The binder in this design run, a nanobody, covers one flank of an acylphosphatase from Chitiniphilus. The patch consists of a helix rich in charged and polar side chains, the strands beside it and a little of the adjoining loops. All structures and outcomes described here come from a structural model, and none has been verified by experiment.

Target sequence: MIARKLRIHGRVQGVGFRYSAWLEAKRLQVAGWVRNRRDGSVELYLLGEADAVAQLEDWAHRGPNAAYVENVEAEDSDIEDCAGFAERPTV

Starting binder: EVQLVESGGGQVETGGSLRLSCQASGSTFSQYSFAWFRQRPGKEREFVATIFRGRGPTTYGSSVKGRFTISRDNAKSTVYLQMNSLKPEDTAVYYCYAFNGKPKSWGQGTQVTVSS

Predicted structure:
């Protein structure tokens, strides 16, 4: 089990990014959360098996078809107590 | 399906360097992302580094950032892990992993032993 936090920049809000991330997290059995940031980025917290997290991070470099991902910042994160994958309010 | 063969492991003293190689075959190399994972004795497999398909962005686990560099050579269908400033804590079996959503594949692993 590992935890990673991503910040995704580009044309990534208003394009179905959060919903698509939820679908990918469900398919890969990755827990965590997704939210928009007021600076226009999308923030992801990913908790799961190391290979499943790597696959979701790979998807995040492309996003859904309507998205244009310019940059993904990623780092190791502390393990949070998450049951499943949730959308969180914009901050 | 892609087949992966790791090489370059061995024994090295603390502070030393090694370069691991992962030779890929059986599929179109440029369409895969590749990662290195490692498994220390008695521990779960942990993330080391990823090089993503496309423009090839990289990311690293916090314990190796600044010391290890992942790279790829599409012409040779090979992924590398340059490991510098090695520590006894880096002793592990290192696995190459190929993925692009589907399919996924693991190598058999290569042993790295860092002596004090």
């Amino acid at each position: 089990m590992i935890a990673r936090k991503l910040r995704i920049h580009g044309r990534v809000q208003g394009v179905g990014f959060r919903y698509s991330a939820w679908l990918e997290a469900k398919r890969l059995q990755v827990a965590g959360w997704v939210r928009n940031r007021r600076d226009g980025s999308v923030e992801l917290y990913l908790l799961g098996e190391a290979d499943a997290v790597a696959q979701l991070e790979d998807w995040a470099h492309r996003g859904p078809n309507a998205a244009y991902v310019e940059n993904v910042e990623a780092e190791d994160s502390d393990i949070e107590d998450c049951a499943g994958f949730a959308e969180r309010p914009t901050v | 399906e892609v087949q992966l063969v790791e090489s370059g492991g061995g024994q090295v003293e603390t502070g030393g360097s090694l370069r691991l190689s992962c030779q890929a075959s059986g599929s179109t190399f440029s369409q895969y992302s590749f990662a290195w994972f490692r498994q220390r004795p008695g521990k779960e497999r942990e993330f080391v580094a990823t090089i993503f398909r496309g423009r090839g962005p990289t990311t690293y686990g916090s314990s190796v950032k600044g010391r290890f560099t992942i790279s790829r050579d599409n012409a040779k269908s090979t992924v590398y892990l340059q490991m510098n400033s090695l520590k006894p804590e880096d002793t592990a079996v290192y696995y190459c992993y190929a993925f692009n959503g589907k399919p996924k594949s693991w190598g058999q692993g290569t042993q790295v032993t860092v002596s004090s």

Residues are numbered sequentially along each chain, without an antibody numbering scheme. At the start, the binder's CDR3 and nearby framework cover the target helix from A50 to D58, while CDR2 meets it from E57 to R62. Other binder residues reach the target's strands at R4 and D76. Each trial is compared with the parent sequence, meaning the best design up to that point.

## Trial 1: position 57

The form of the binder with P to A at position 57 is predicted to grip the target more tightly. In CDR2, the proline rests against the target's H61, whereas alanine only grazes it. Less contact does not explain the gain, though removing proline's rigid ring may let the loop settle more comfortably. A57 joins the parent sequence.

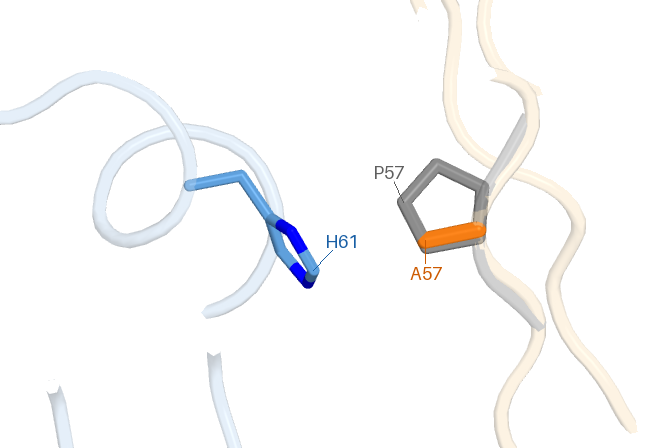
P to A at position 57 beside the target's H61, with the old side chain in gray, the new one in orange and the target in blue. These views use one predicted model apiece and draw its polar contacts as dashes; the description keeps to bonds found in a majority of the models.

## Trial 2: position 99

Predicted affinity rises sharply following F to M at position 99. Both side chains reach from CDR3 to the target's A54, Q55 and D58. Methionine keeps the site nonpolar but is slimmer and more flexible, so it probably fits the helix surface better than a rigid ring.

Elsewhere, the binder's K104 trades its salt bridge with the target's D51 for contact with Q55, and the binder's E44 comes near the like-charged E49. M99 is carried forward.

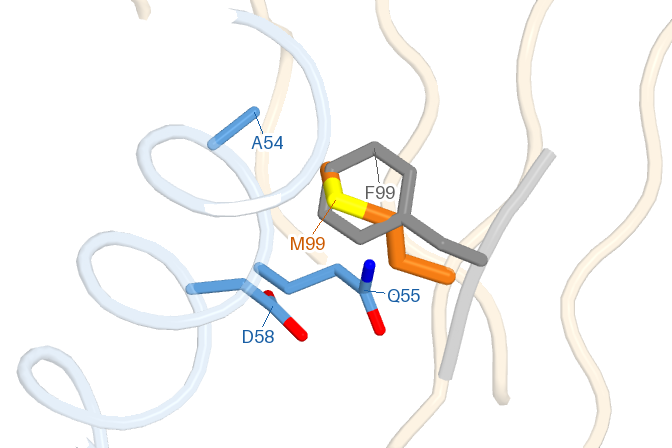
F to M at position 99, with the target's A54, Q55 and D58.

## Trial 3: position 52

According to the prediction, F to T at position 52 makes the binder worse at holding the target. The CDR2 phenylalanine spans the target's E57, D58 and H61, but the small threonine reaches only H61. The binder's R53 loses its salt bridge to D58, and its T59 switches hydrogen-bonding partners from R4 to E57. The ring may both cover the helix and keep its neighbors in place. The parent sequence retains F52.

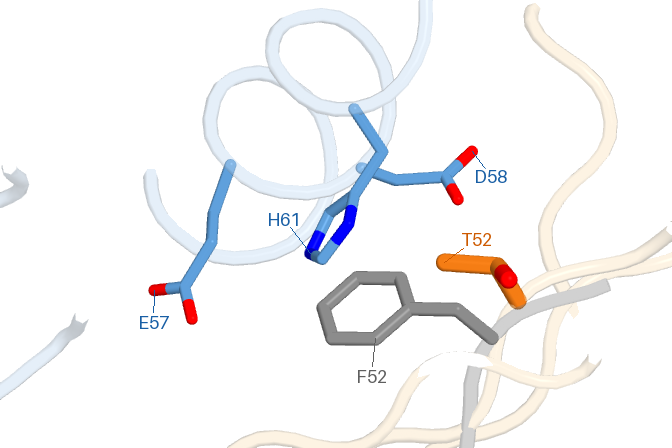
F to T at position 52, with the target's E57, D58 and H61.

## Trial 4: position 52

With F to I at position 52, the binder's modelled grip is looser. Isoleucine keeps contact with the target's D58 and H61 but misses E57, and the salt bridge from the binder's R53 again disappears. The binder's K104 pairs with D51 once more, without rescuing the design. Nonpolar character alone seems a poor substitute for a broad, flat ring, and F52 stays.

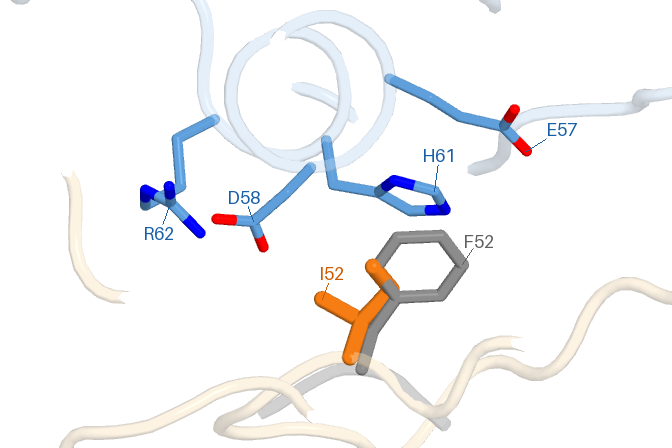
F to I at position 52, with the target's E57, D58, H61 and R62.

## Trial 5: position 104

Computed affinity decreases following K to L at position 104. The CDR3 lysine lies against the target's Q55, while leucine finds no lasting partner. New backbone hydrogen bonds from the binder's G101 to the target's R27 and D58, and a contact between the binder's P103 and Q55, do not compensate. A positive charge plausibly suits this acidic neighborhood near D51, even without a direct salt bridge. K104 is retained.

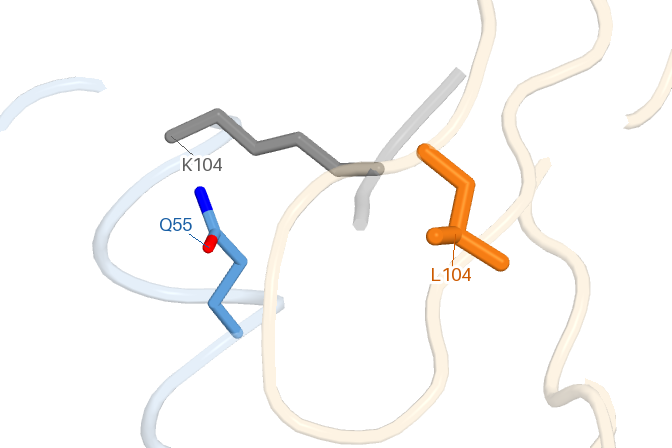
K to L at position 104, with the target's Q55.

## Trial 6: position 102

In the model, K to E at position 102 leaves the binder about as good at holding the target. This CDR3 lysine has no persistent contact, and glutamate merely brushes the target's Q55. Reversing a charge at the edge of the interface appears to matter little, as does the accompanying loss of contact between the binder's K104 and Q55. The parent sequence is unchanged.

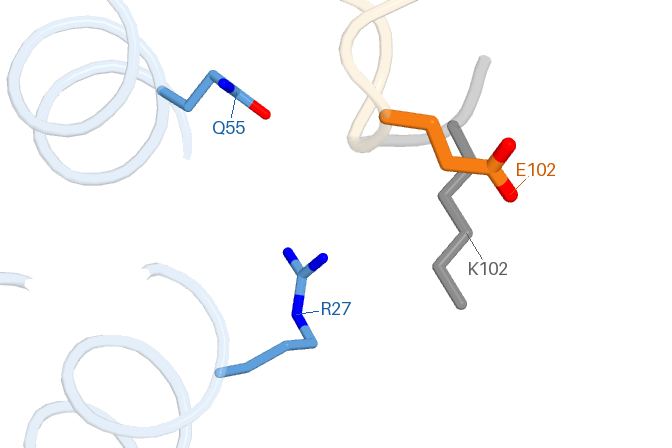
K to E at position 102, with the target's R27 and Q55.

## Trial 7: position 99

The form with M to Q at position 99 is predicted to grip the target far less tightly. Methionine sits against the target's A54, Q55 and D58, but with glutamine the model cannot place the binder reliably. The two side chains are similar in length, so the likely cause is the polar amide, which is costly to bury without hydrogen-bonding partners. M99 stays.

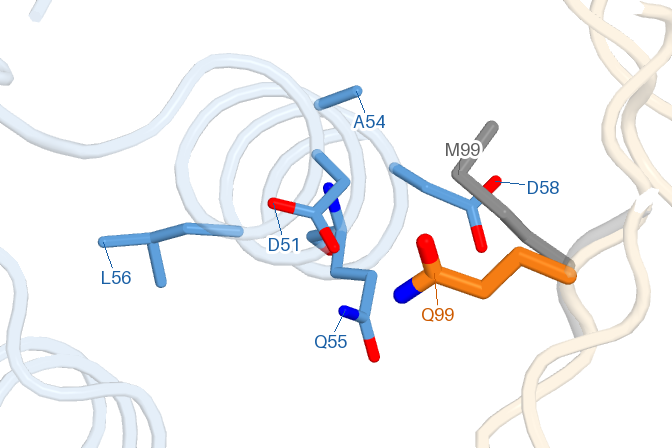
M to Q at position 99, with the variant laid onto the earlier design's pose and the target's D51, A54, Q55, L56 and D58 drawn.

## Trial 8: positions 54 and 102

Predicted affinity increases following G to Y at position 54 together with K to G at position 102. Where the CDR2 glycine makes no regular contact, tyrosine lies against the target's H61 and R62, both good partners for an aromatic ring. Position 102 remains off the target. The binder's K104 moves from Q55 back to its salt bridge with D51, and its Y60 loses a backbone hydrogen bond to R4.

The added ring is a tempting explanation, but this trial cannot divide the credit between the replacements. Both enter the parent sequence.

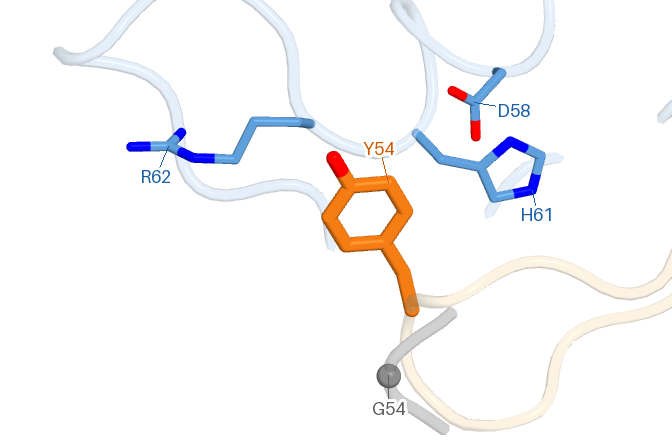
G to Y at position 54, with the target's D58, H61 and R62.

## Trial 9: positions 54 and 99

Combining Y to S at position 54 with M to G at position 99 makes the binder much worse at holding the target, according to the prediction. No dependable arrangement of the complex emerges. The pair removes both the ring against the target's H61 and R62 and the nonpolar side chain over A54, Q55 and D58. Either loss could be responsible, and neither replacement is kept.

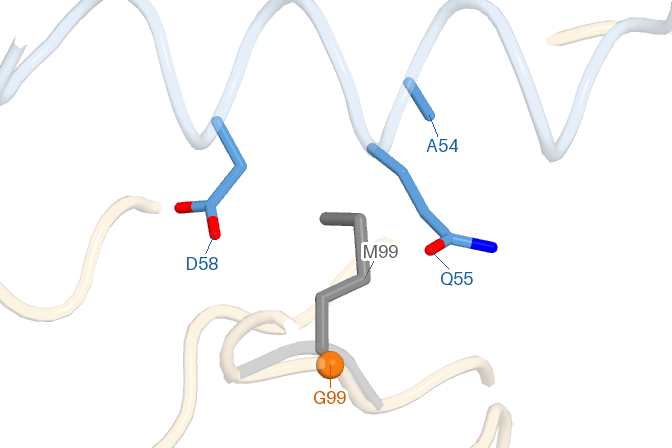
M to G at position 99, with the variant laid onto the earlier design's pose and the target's A54, Q55 and D58 drawn.

## Trial 10: position 53

With R to F at position 53, the binder's predicted grip is far weaker. The CDR2 arginine forms a salt bridge with the target's D58, which phenylalanine cannot do, and the ring finds no other stable contact. The binder shifts on the target, and its Y54 leaves H61 and R62. This suggests that the charge pair helps position the loop. R53 remains.

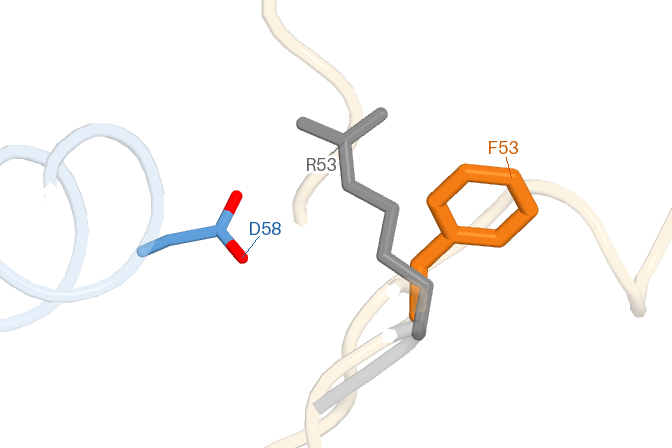
R to F at position 53, with the target's D58.

## Trial 11: position 52

Modelled affinity falls steeply following F to L at position 52. Phenylalanine covers the target's E57, D58 and H61, whereas the leucine variant has no placement the model trusts. Like threonine and isoleucine, leucine probably cannot reproduce the ring's flat surface, although the contacts do not show why the penalty is so large here. The parent sequence keeps F52.

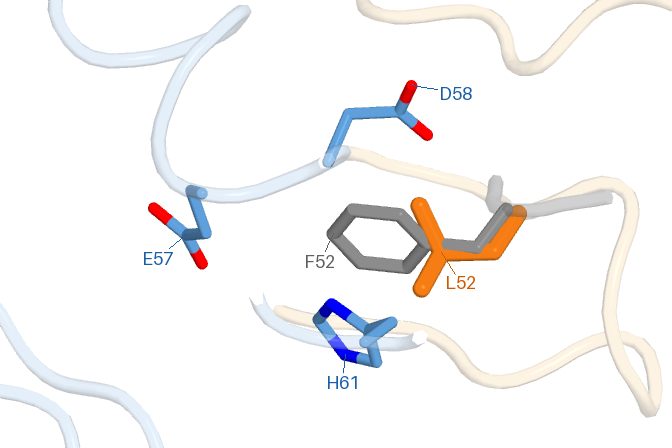
F to L at position 52, with the target's E57, D58 and H61.

## Trial 12: position 59

The model finds that T to Y at position 59 makes the binder far worse at holding the target. The CDR2 threonine hydrogen-bonds to the target's R4. Tyrosine instead leans on R4 and D76 and hydrogen-bonds to D76.

Three framework contacts disappear, however: the binder's F47 with R4, its E44 with the backbone of M1, and the backbone of its S62 with D76. The bulky ring seems to gain its contacts by displacing its neighbors. T59 stays.

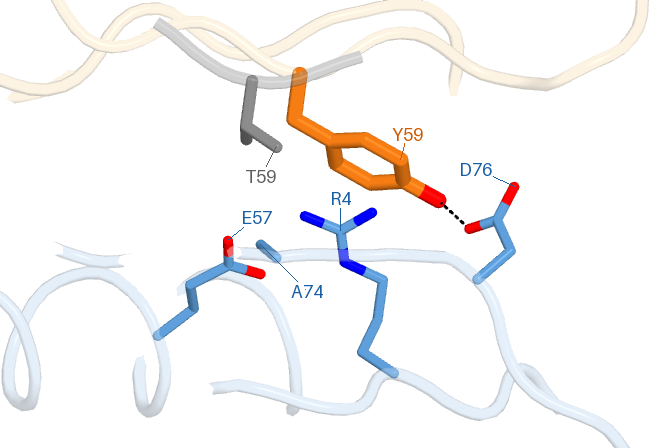
T to Y at position 59, with the target's R4, E57, A74 and D76.

## Trial 13: position 54

The form with Y to L at position 54 is expected to grip the target less tightly. Leucine touches the same target residues, H61 and R62, so the contacts alone do not account for the decline. Tyrosine may simply engage histidine and arginine better, through stacking and cation–π attraction. Y54 is retained.

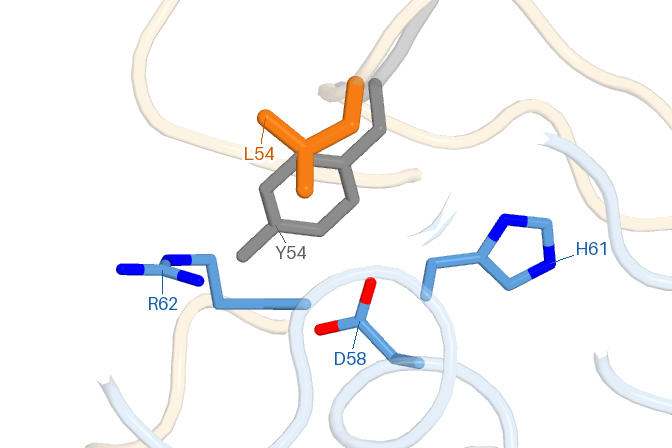
Y to L at position 54, with the target's D58, H61 and R62.

## Trial 14: positions 52 and 101

Computed affinity drops sharply following F to L at position 52 with G to A at position 101. In the parent sequence, F52 covers the target's E57, D58 and H61, and G101 in CDR3 just skims D58. The variant cannot be positioned with any certainty. Leucine alone behaves the same way, so alanine offers no rescue and its own effect is unknown. Both replacements are dropped.

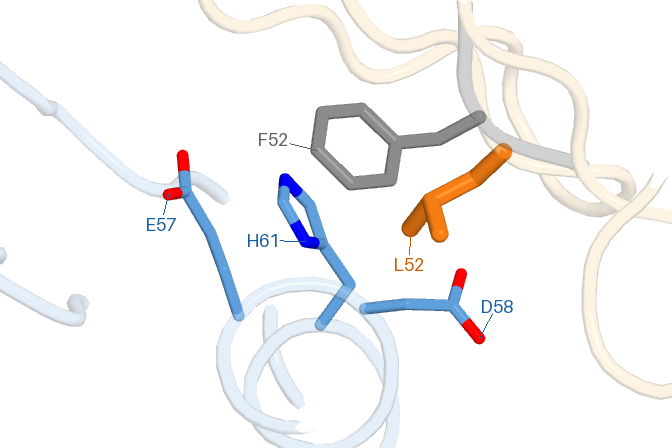
F to L at position 52, with the target's E57, D58 and H61.

## Trial 15: positions 54 and 59

According to the prediction, Y to F at position 54 plus T to Y at position 59 greatly weakens the binder's hold. F54 still meets the target's H61 and R62. Y59 hydrogen-bonds to R4 and D76 and extends over A74 and E75. Yet the binder's F47 again loses R4, its S62 sits less snugly against D76, and its R53 approaches the like-charged R62.

Tyrosine at position 59 causes a large loss by itself, making it the likelier culprit despite its many contacts. The parent sequence stands.

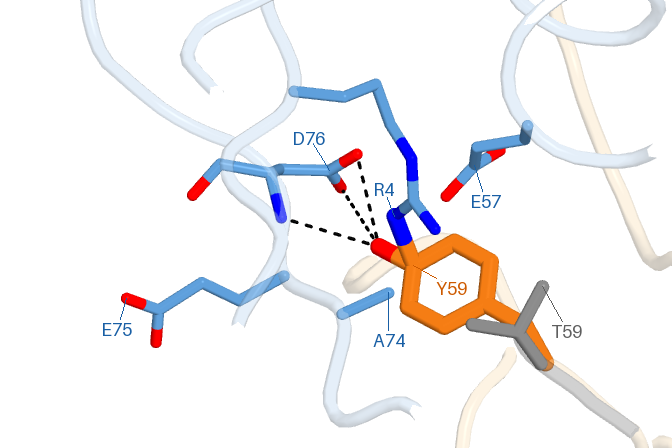
T to Y at position 59, with the target's R4, E57, A74, E75 and D76.

## Trial 16: positions 52 and 54

With F to Q at position 52 and Y to F at position 54, the binder's modelled grip is much looser. Glutamine reaches the target's H61 but not E57 or D58, and the binder's T59 loses its hydrogen bond to R4. F54 preserves the contacts with H61 and R62. The other results at position 52 point toward the glutamine, but phenylalanine at position 54 is never tested alone and cannot be cleared. Neither replacement is adopted.

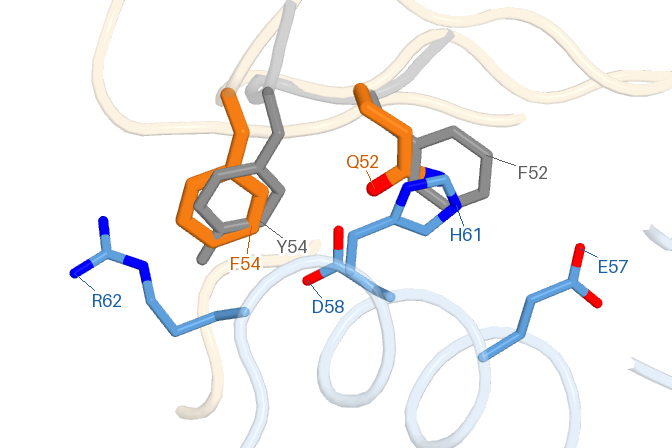
F to Q at position 52 and Y to F at position 54, with the target's E57, D58, H61 and R62.

## What this target wants

The best design overall comes from trial 8 and carries Y54, A57, M99 and G102. It is predicted to bind far better than the starting binder, with a confidently modelled interface.

Final binder: EVQLVESGGGQVETGGSLRLSCQASGSTFSQYSFAWFRQRPGKEREFVATIFRYRGATTYGSSVKGRFTISRDNAKSTVYLQMNSLKPEDTAVYYCYAMNGGPKSWGQGTQVTVSS

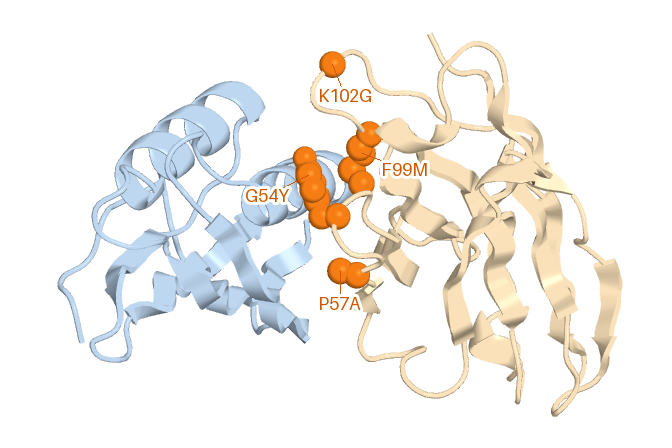
The whole final complex, with the target in pale blue, the binder in pale orange and the side chains that differ from the start as orange spheres.

The predictions favor a binder that covers the target helix with well-fitting nonpolar and aromatic side chains. Position 99 prefers flexible, nonpolar methionine over A54, Q55 and D58. Position 52 prefers phenylalanine across E57, D58 and H61, and position 54 does better with tyrosine than leucine against H61 and R62. Alanine is favored over proline at position 57, while the charge at position 102 seems to matter little.

The model also favors positive partners for the helix's aspartates, with the binder's R53 facing D58 and its K104 near D51. Beside the strands, compact T59 bonds to the target's R4 and appears to leave room for the binder's F47 and S62. The binder's S33, F37, Y97 and W106 also contact the helix, and its R55 reaches the target's V69, but these positions are untested.

The changes to avoid, on these predictions, are losing the ring at position 52, putting a polar amide at 99, swapping the charges at 53 or 104 for nonpolar groups, and crowding position 59 with a bulky ring.